Q: The target is a DUF503 domain-containing protein from Jeotgalibaca: MAFVTVEISMRLFDSFSLKDKRSIVKSILKKMHNRYNASLAEVGFQEMINQSQLAVAVASQSKLIAQQTVEMIIRDMENLYEVEIYDLSYD

The starting minibinder is: MSESLREADAFFEEIKEKLRESEPSSEEKIRYLQQMLHLALFLAGAIRRIEEEARRGGGGAEAEIEQARRLQRDLEKTLARYERAAA

This is the structural model for those sequences.
């Protein structure tokens, strides 16, 4: 069994206040947790209106499966939300 | 520190107890790893918020940060011990 962790930096194009930002981020975290049983949290840019840094962690039977799950999460973030992911940092 | 940090510490102690005294199935082990990852990400987020508030407000949270970092280090050590597919 294994786990994979990634830090994701993104711009949020539909956010015009900290309230908007927090709502969008909360939606992302909840949806990805529900779809993938992944752990997610905002770990940077918490006071930025239109940027966020999220940490994502997945435990699985193998490193390959955990990596595949993280890749699916990243694609869903970009497809379902008005965001631009501009940095990925694997631990 | 906040009640949240105390609750995280207690929950982590519970997970360690289960891992030590039982022979969990592979499915149970993955579930416990995911729970520890939840705690680790909670701590990472909390530390960043406290550091940002201290930077803006001129300090005052050093003991709380150190407690959270100590728990974070213990979690990371425990996670590394139970990971098997790192080869």
């Amino acid at each position: 069994m294994a786990f994979v962790t990634v830090e994701i930096s993104m711009r949020l194009f539909d956010s015009f206040s900290l309230k908007d930002k927090r709502s969008i981020v909360k939606s992302i975290l909840k949806k990805m947790h529900n779809r993938y049983n992944a752990s997610l949290a905002e770990v940077g840019f918490q006071e930025m209106i239109n940027q966020s840094q999220l940490a994502v962690a997945v435990a699985s039977q193998s490193k390959l499966i955990a990596q595949q799950t993280v890749e699916m999460i990243i694609r869903d973030m970009e497809n379902l939300y008005e965001v631009e992911i501009y940095d990925l940092s694997y631990d | 520190m906040s009640e949240s940090l105390r609750e995280a510490d207690a929950f982590f102690e519970e997970i360690k107890e289960k891992l030590r005294e039982s022979e969990p199935s592979s499915e149970e082990k993955i579930r416990y790893l995911q729970q520890m990852l939840h705690l680790a990400l909670f701590l990472a987020g909390a530390i960043r918020r406290i550091e940002e508030e201290a930077r803006r407000g001129g300090g005052g949270a050093e003991a709380e940060i150190e407690q959270a970092r100590r728990l974070q280090r213990d979690l990371e050590k425990t996670l590394a011990r139970y990971e098997r597919a790192a080869a």

A: Every structure and binding outcome here is a prediction, with no measurement behind it.

Q: The first round puts methionine in place of the binder's Ile30, and arginine in place of both His38 and Leu41. Is this variant going to bind worse?

A: Yes, far worse by prediction, with no reliable pose. Ile30 and Leu41 rest on largely nonpolar target patches, and His38 hydrogen-bonds through its backbone to target Ser39. Burying arginine at 41 may be costly, but the changes can't be separated.

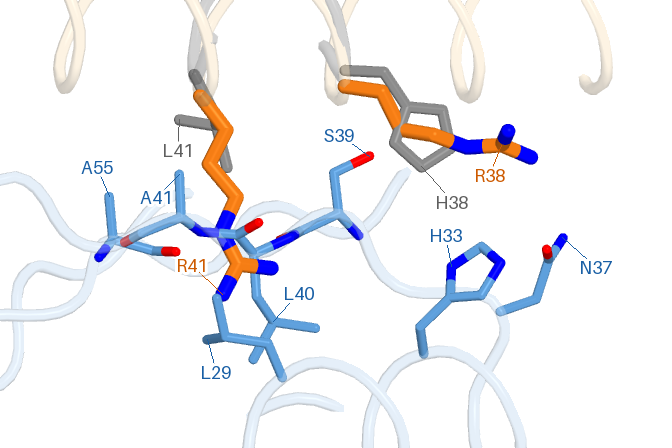
Arginines at binder positions 38 and 41 near target Ser39 and Leu40, overlaid on the starting pose, with old side chains gray, new ones orange and target residues blue. In every panel, a dashed line is a polar contact in that particular model; a bond that most other predictions lack is treated as absent in the text.

Q: Is the interaction likely to be reinforced by alanine in place of Ile30, glycine in place of His38 and tyrosine in place of Glu83?

A: No, likely badly undermined, and its placement is uncertain. Alanine offers less surface to target Met1 and Ala59, glycine can loosen a helix, and tyrosine may not reproduce Glu83's hydrogen bond to the backbone of target Phe3.

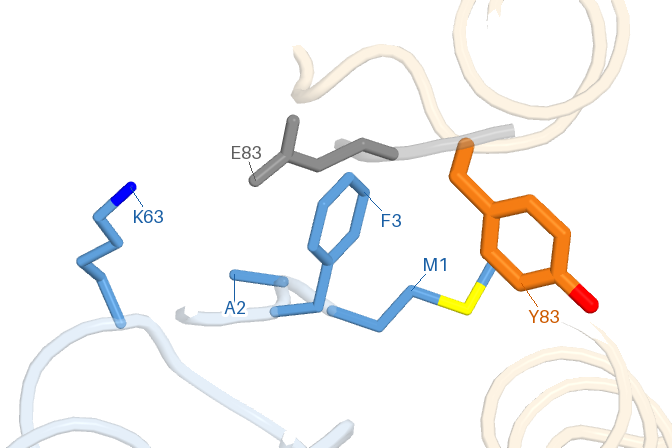
Tyrosine in place of Glu83, overlaid near target Phe3 and Lys63.

Q: Would alanine in place of Arg56 and phenylalanine in place of Leu79 hurt the binder's grip?

A: Yes, predicted binding weakens sharply, leaving no dependable pose. Arg56 only grazes target Glu47, while Leu79 leans against target Phe3, where a rigid ring might not fit.

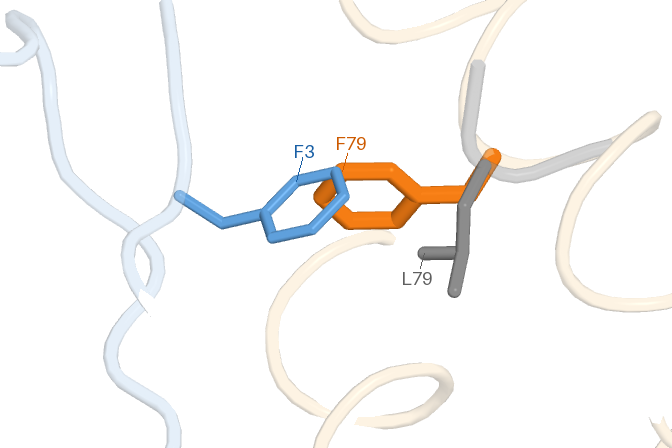
Phenylalanine in place of Leu79, overlaid beside target Phe3.

Q: How is the thermodynamic favourability of binding affected by serine in place of Ala85?

A: It is essentially unaffected in the model, so the starting design remains the template. Alanine just brushes target Met1 and serine makes no lasting contact, suggesting a peripheral position.

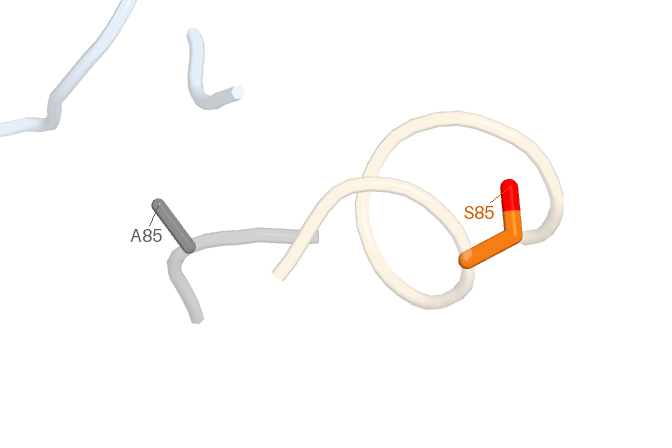
Serine in place of Ala85, with no target residue close enough to draw.

Q: With phenylalanine in place of Lys29, threonine in place of Arg49 and isoleucine in place of Arg84, does the variant bind more tightly than the template?

A: No, far less tightly by prediction, and no clear pose emerges. Lys29 and Arg84 touch target Met1, and Arg49 skims target Gln46. Arg84's hydrogen bond uses only backbone atoms, so the contacts offer no simple explanation.

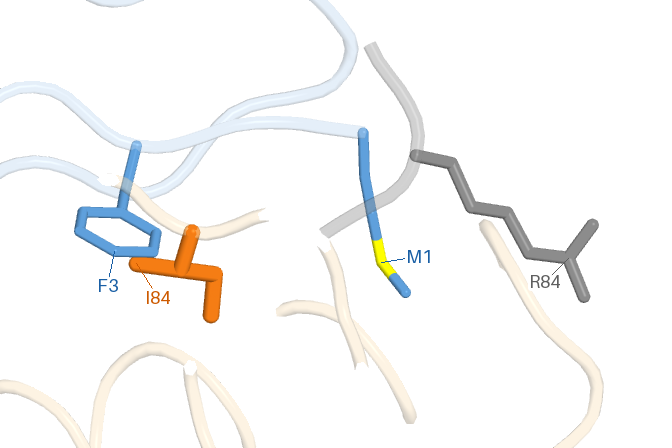
Isoleucine in place of Arg84, overlaid near target Met1 and Phe3.

Q: Is a variant with lysine in place of Gln34 and valine in place of Glu83 going to bind worse?

A: Yes, the model has it far worse and can't place it reliably. Gln34 hydrogen-bonds to target Ser39 and the backbones of Ala57 and Ala59. Its amide both donates and accepts, whereas lysine only donates. Valine also lacks Glu83's hydrogen-bonding group.

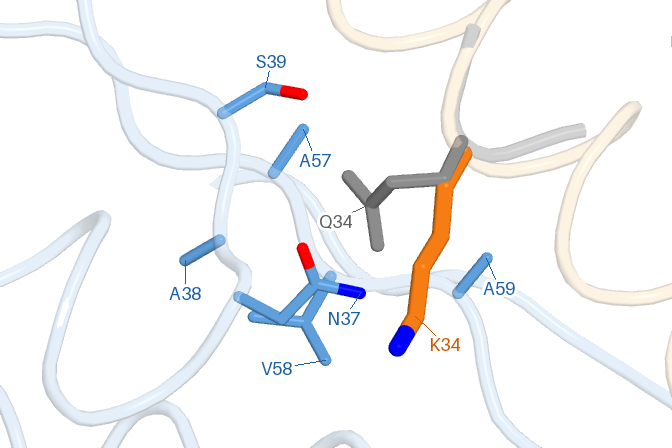
Lysine in place of Gln34, overlaid near target Ser39, Ala57 and Ala59.

Q: Are asparagine in place of Leu41 and glutamate in place of Arg49 likely to reinforce the interaction?

A: No, they likely undermine it severely, with no trustworthy pose. Leu41 covers target Leu40, Ala55, Val56 and Ala57, a poor setting for a polar amide. Reversing the charge at 49, on this acidic side of the target, may contribute.

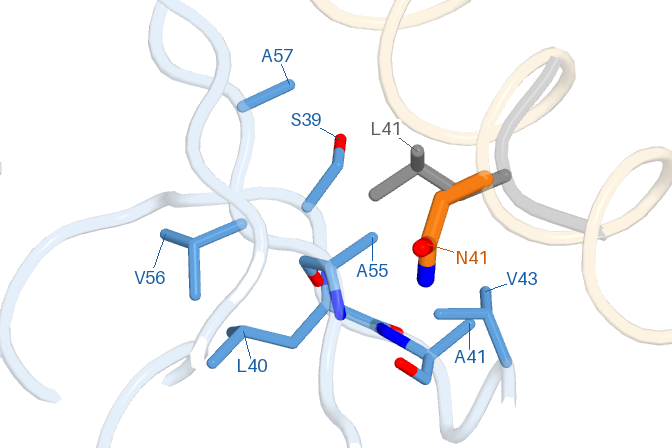
Asparagine in place of Leu41, overlaid near target Leu40 and Ala55.

Q: Would tyrosine in place of Ala44 hurt the grip?

A: No, it is predicted to improve it, and this becomes the template. Alanine scarcely reaches target Val43. Tyrosine lies against target Val43, Ala55 and Glu7 and hydrogen-bonds to Glu7, apparently filling unused space with a ring and a polar tip.

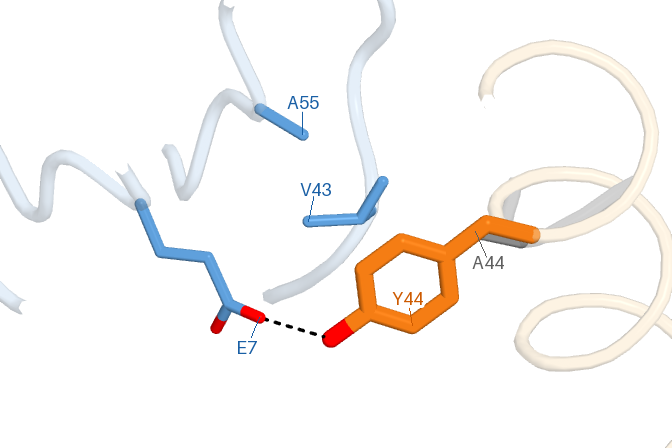
Tyrosine in place of Ala44, with target Glu7, Val43 and Ala55.

Q: How do leucine in place of Gly45, isoleucine in place of Arg48 and isoleucine in place of Glu83 affect the favourability of binding?

A: It drops steeply in the prediction, and the pose becomes doubtful. Gly45 sits near target Glu42, Val43 and Gln46, perhaps with little room. Isoleucine can't supply Arg48's hydrogen bond to the target's Val43 backbone, or Glu83's to Phe3.

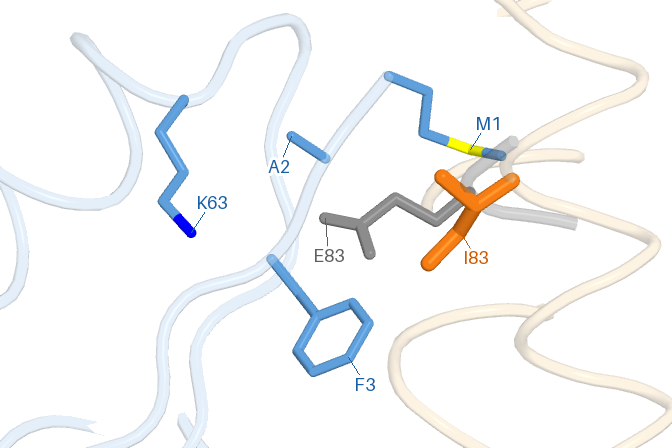
Isoleucine in place of Glu83, near target Phe3 and Lys63.

Q: With lysine in place of Leu41, glutamine in place of Tyr44 and phenylalanine in place of Tyr82, is binding tighter than the template's?

A: No, it is modelled as much looser, with no settled pose. A charge enters Leu41's nonpolar patch and the ring against target Val43 disappears. Both seem costlier than removing Tyr82's hydroxyl near target Met1.

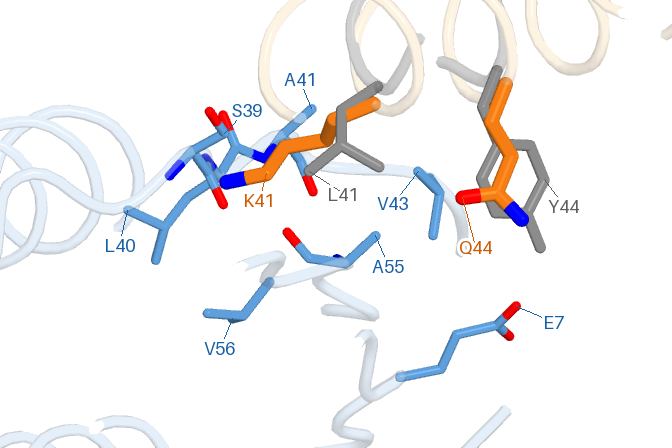
Lysine at binder position 41 and glutamine at 44, overlaid near target Glu7, Leu40 and Val43.

Q: Is a variant with methionine in place of Gln34 and glutamate in place of Tyr82 going to bind worse?

A: Yes, far worse as computed. Methionine still touches target Ser39 and Ala59 but makes none of glutamine's hydrogen bonds, and glutamate hardly reaches target Met1. A new salt bridge from Arg48 to target Glu7 doesn't compensate.

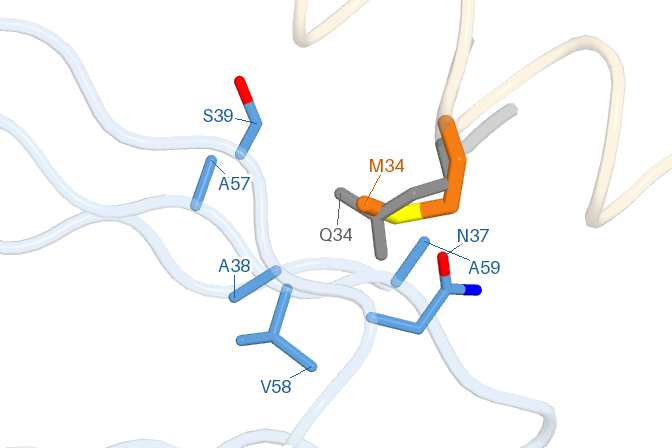
Methionine in place of Gln34, with target Ser39, Ala57 and Ala59.

Q: Is the interaction likely to be reinforced by tyrosine in place of His38 and glutamine in place of Arg48?

A: No, likely greatly undermined. Position 38 keeps its backbone bond to target Ser39, but the shorter, neutral glutamine loses the bond to target Val43 and most contact with it. Tyr44 also slips off target Ala55.

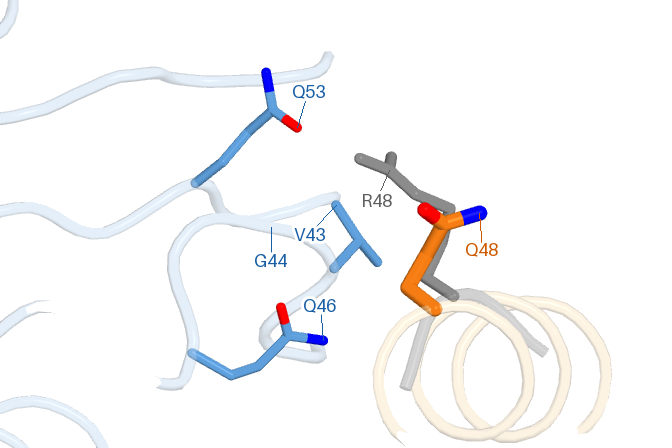
Glutamine in place of Arg48, near target Val43 and Gln46.

Q: Would methionine in place of Leu33 and lysine in place of Arg48 hurt the grip?

A: No, the predicted grip improves, and both join the template. Methionine meets the same target residues as leucine: Met1, Phe3 and Ala59. Lysine stays against target Val43 without arginine's hydrogen bond. The contacts don't explain the gain, though flexible methionine may fit better.

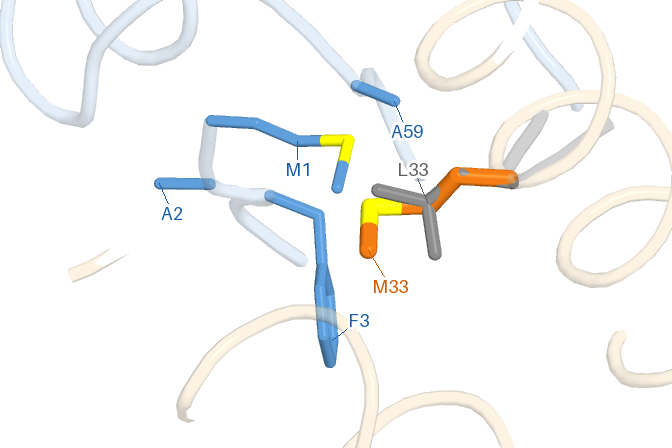
Methionine in place of Leu33, with target Met1, Phe3 and Ala59.

Q: What happens to the favourability of binding with arginine in place of Ile30 and histidine in place of Leu79?

A: It falls a long way in the model, and the placement is unreliable. Polar groups replace hydrophobic ones against target Met1, Ala59 and Phe3, plausibly spoiling that cluster.

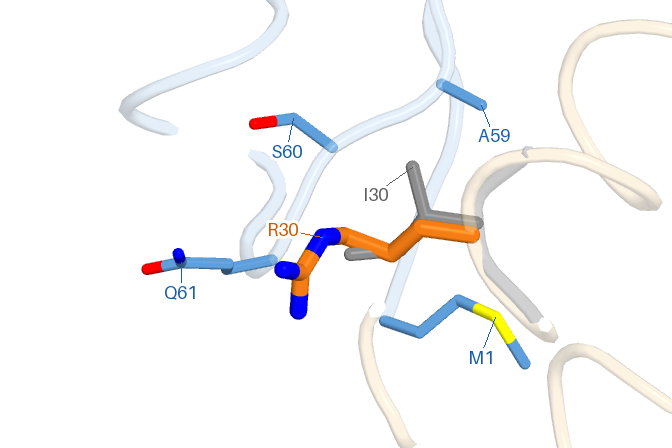
Arginine in place of Ile30, overlaid near target Met1, Ala59 and Gln61.

Q: Does valine in place of Leu41 bind more tightly than the template?

A: No, about as tightly by prediction, so it isn't adopted. Valine keeps target Ser39 and Leu40 and gains Ala41, but loses Ala55, Val56 and Ala57. Gln34's backbone bond to target Ser39 also goes. A smaller nonpolar side chain seems sufficient.

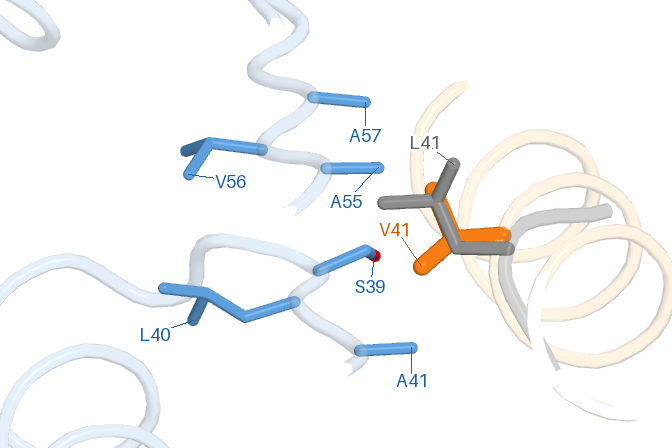
Valine in place of Leu41, with target Ser39, Leu40 and Ala41.

Q: Is a variant with glutamine in place of Lys48 and tyrosine in place of Arg49 going to bind worse?

A: Yes, predictions put it far worse. Glutamine again only skims target Val43, tyrosine finds no stable partner, and Arg56 leaves target Glu47. Losing positive charges near acidic target residues may matter.

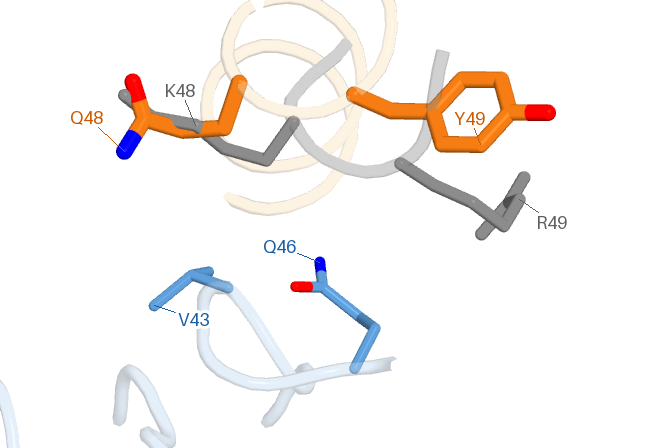
Glutamine at binder position 48 and tyrosine at 49, near target Val43 and Gln46.

Q: Are glycine in place of Lys29, valine in place of Leu41 and lysine in place of Ala80 likely to reinforce the interaction?

A: Yes, they likely reinforce it, and all enter the template. Glycine largely withdraws from target Met1, whose backbone gains a hydrogen bond from the binder's Ser25. Lys80 brushes target Phe3, and valine behaves as before. Since valine alone is neutral, the gain probably involves the other changes.

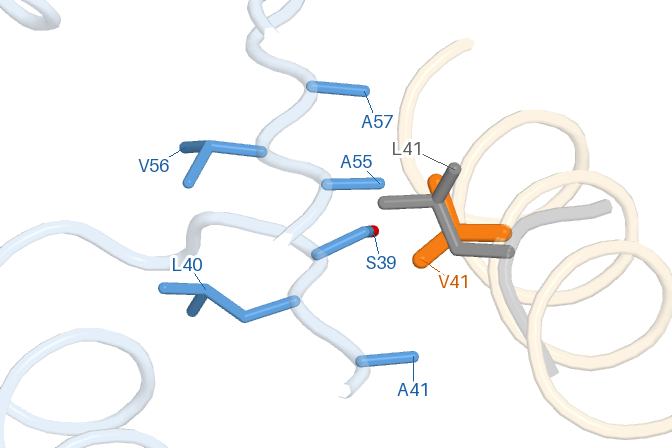
Valine in place of Leu41, beside target Ser39, Leu40 and Ala41.

Q: Would leucine in place of Lys48 hurt the grip?

A: Yes, it is expected to weaken binding, so lysine stays. Both touch target Val43, suggesting that nonpolar contact isn't enough and that length or positive charge matters.

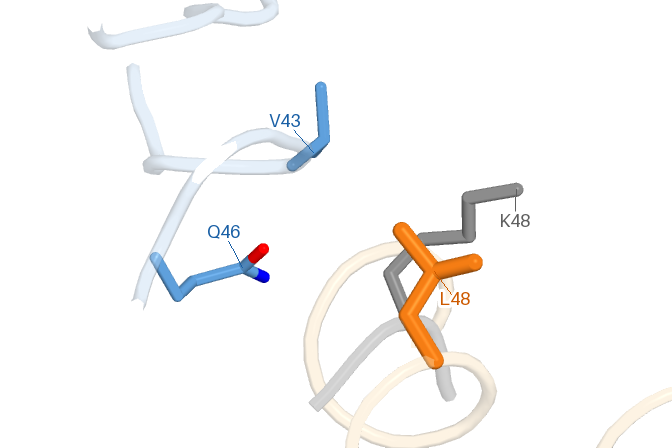
Leucine in place of Lys48, near target Val43 and Gln46.

Q: Which design is best overall?

A: The template with Gly29, Met33, Val41, Tyr44, Lys48 and Lys80, predicted to bind far better than the start: MSESLREADAFFEEIKEKLRESEPSSEEGIRYMQQMLHLAVFLYGAIKRIEEEARRGGGGAEAEIEQARRLQRDLEKTLKRYERAAA

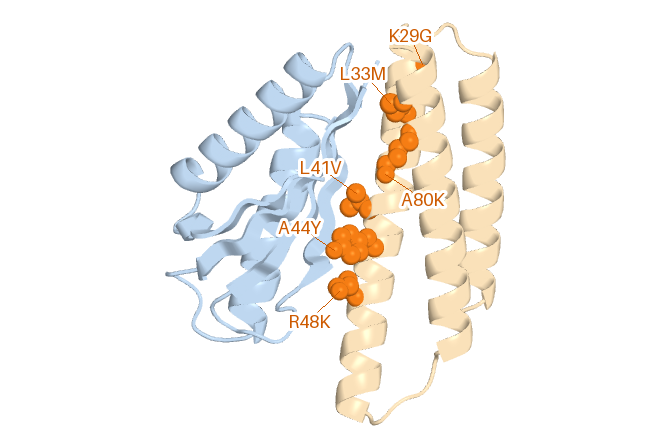
The final complex, with the target pale blue, the binder pale orange and changed side chains as orange spheres.

Q: What does this target want from a binder?

A: The predictions favor nonpolar side chains at binder positions 30, 33, 37 and 79, around target Met1, Phe3 and Ala59, and leucine or valine at 41, against target Leu40. They favor Gln34 for hydrogen bonds to the target's strands, and Glu83 for the target's Phe3 backbone and Lys63. Tyr44, reaching target Glu7 and Val43, is the clearest single gain. Position 48 appears to need a long, positive side chain, and Arg56 ends up paired with target Glu47.

Avoid polar or charged residues at 30, 41 and 79, neutral ones at 48, and replacing Gln34 or Glu83. Apart from leucine at 48, these warnings rest on combined changes, so individual blame remains an inference.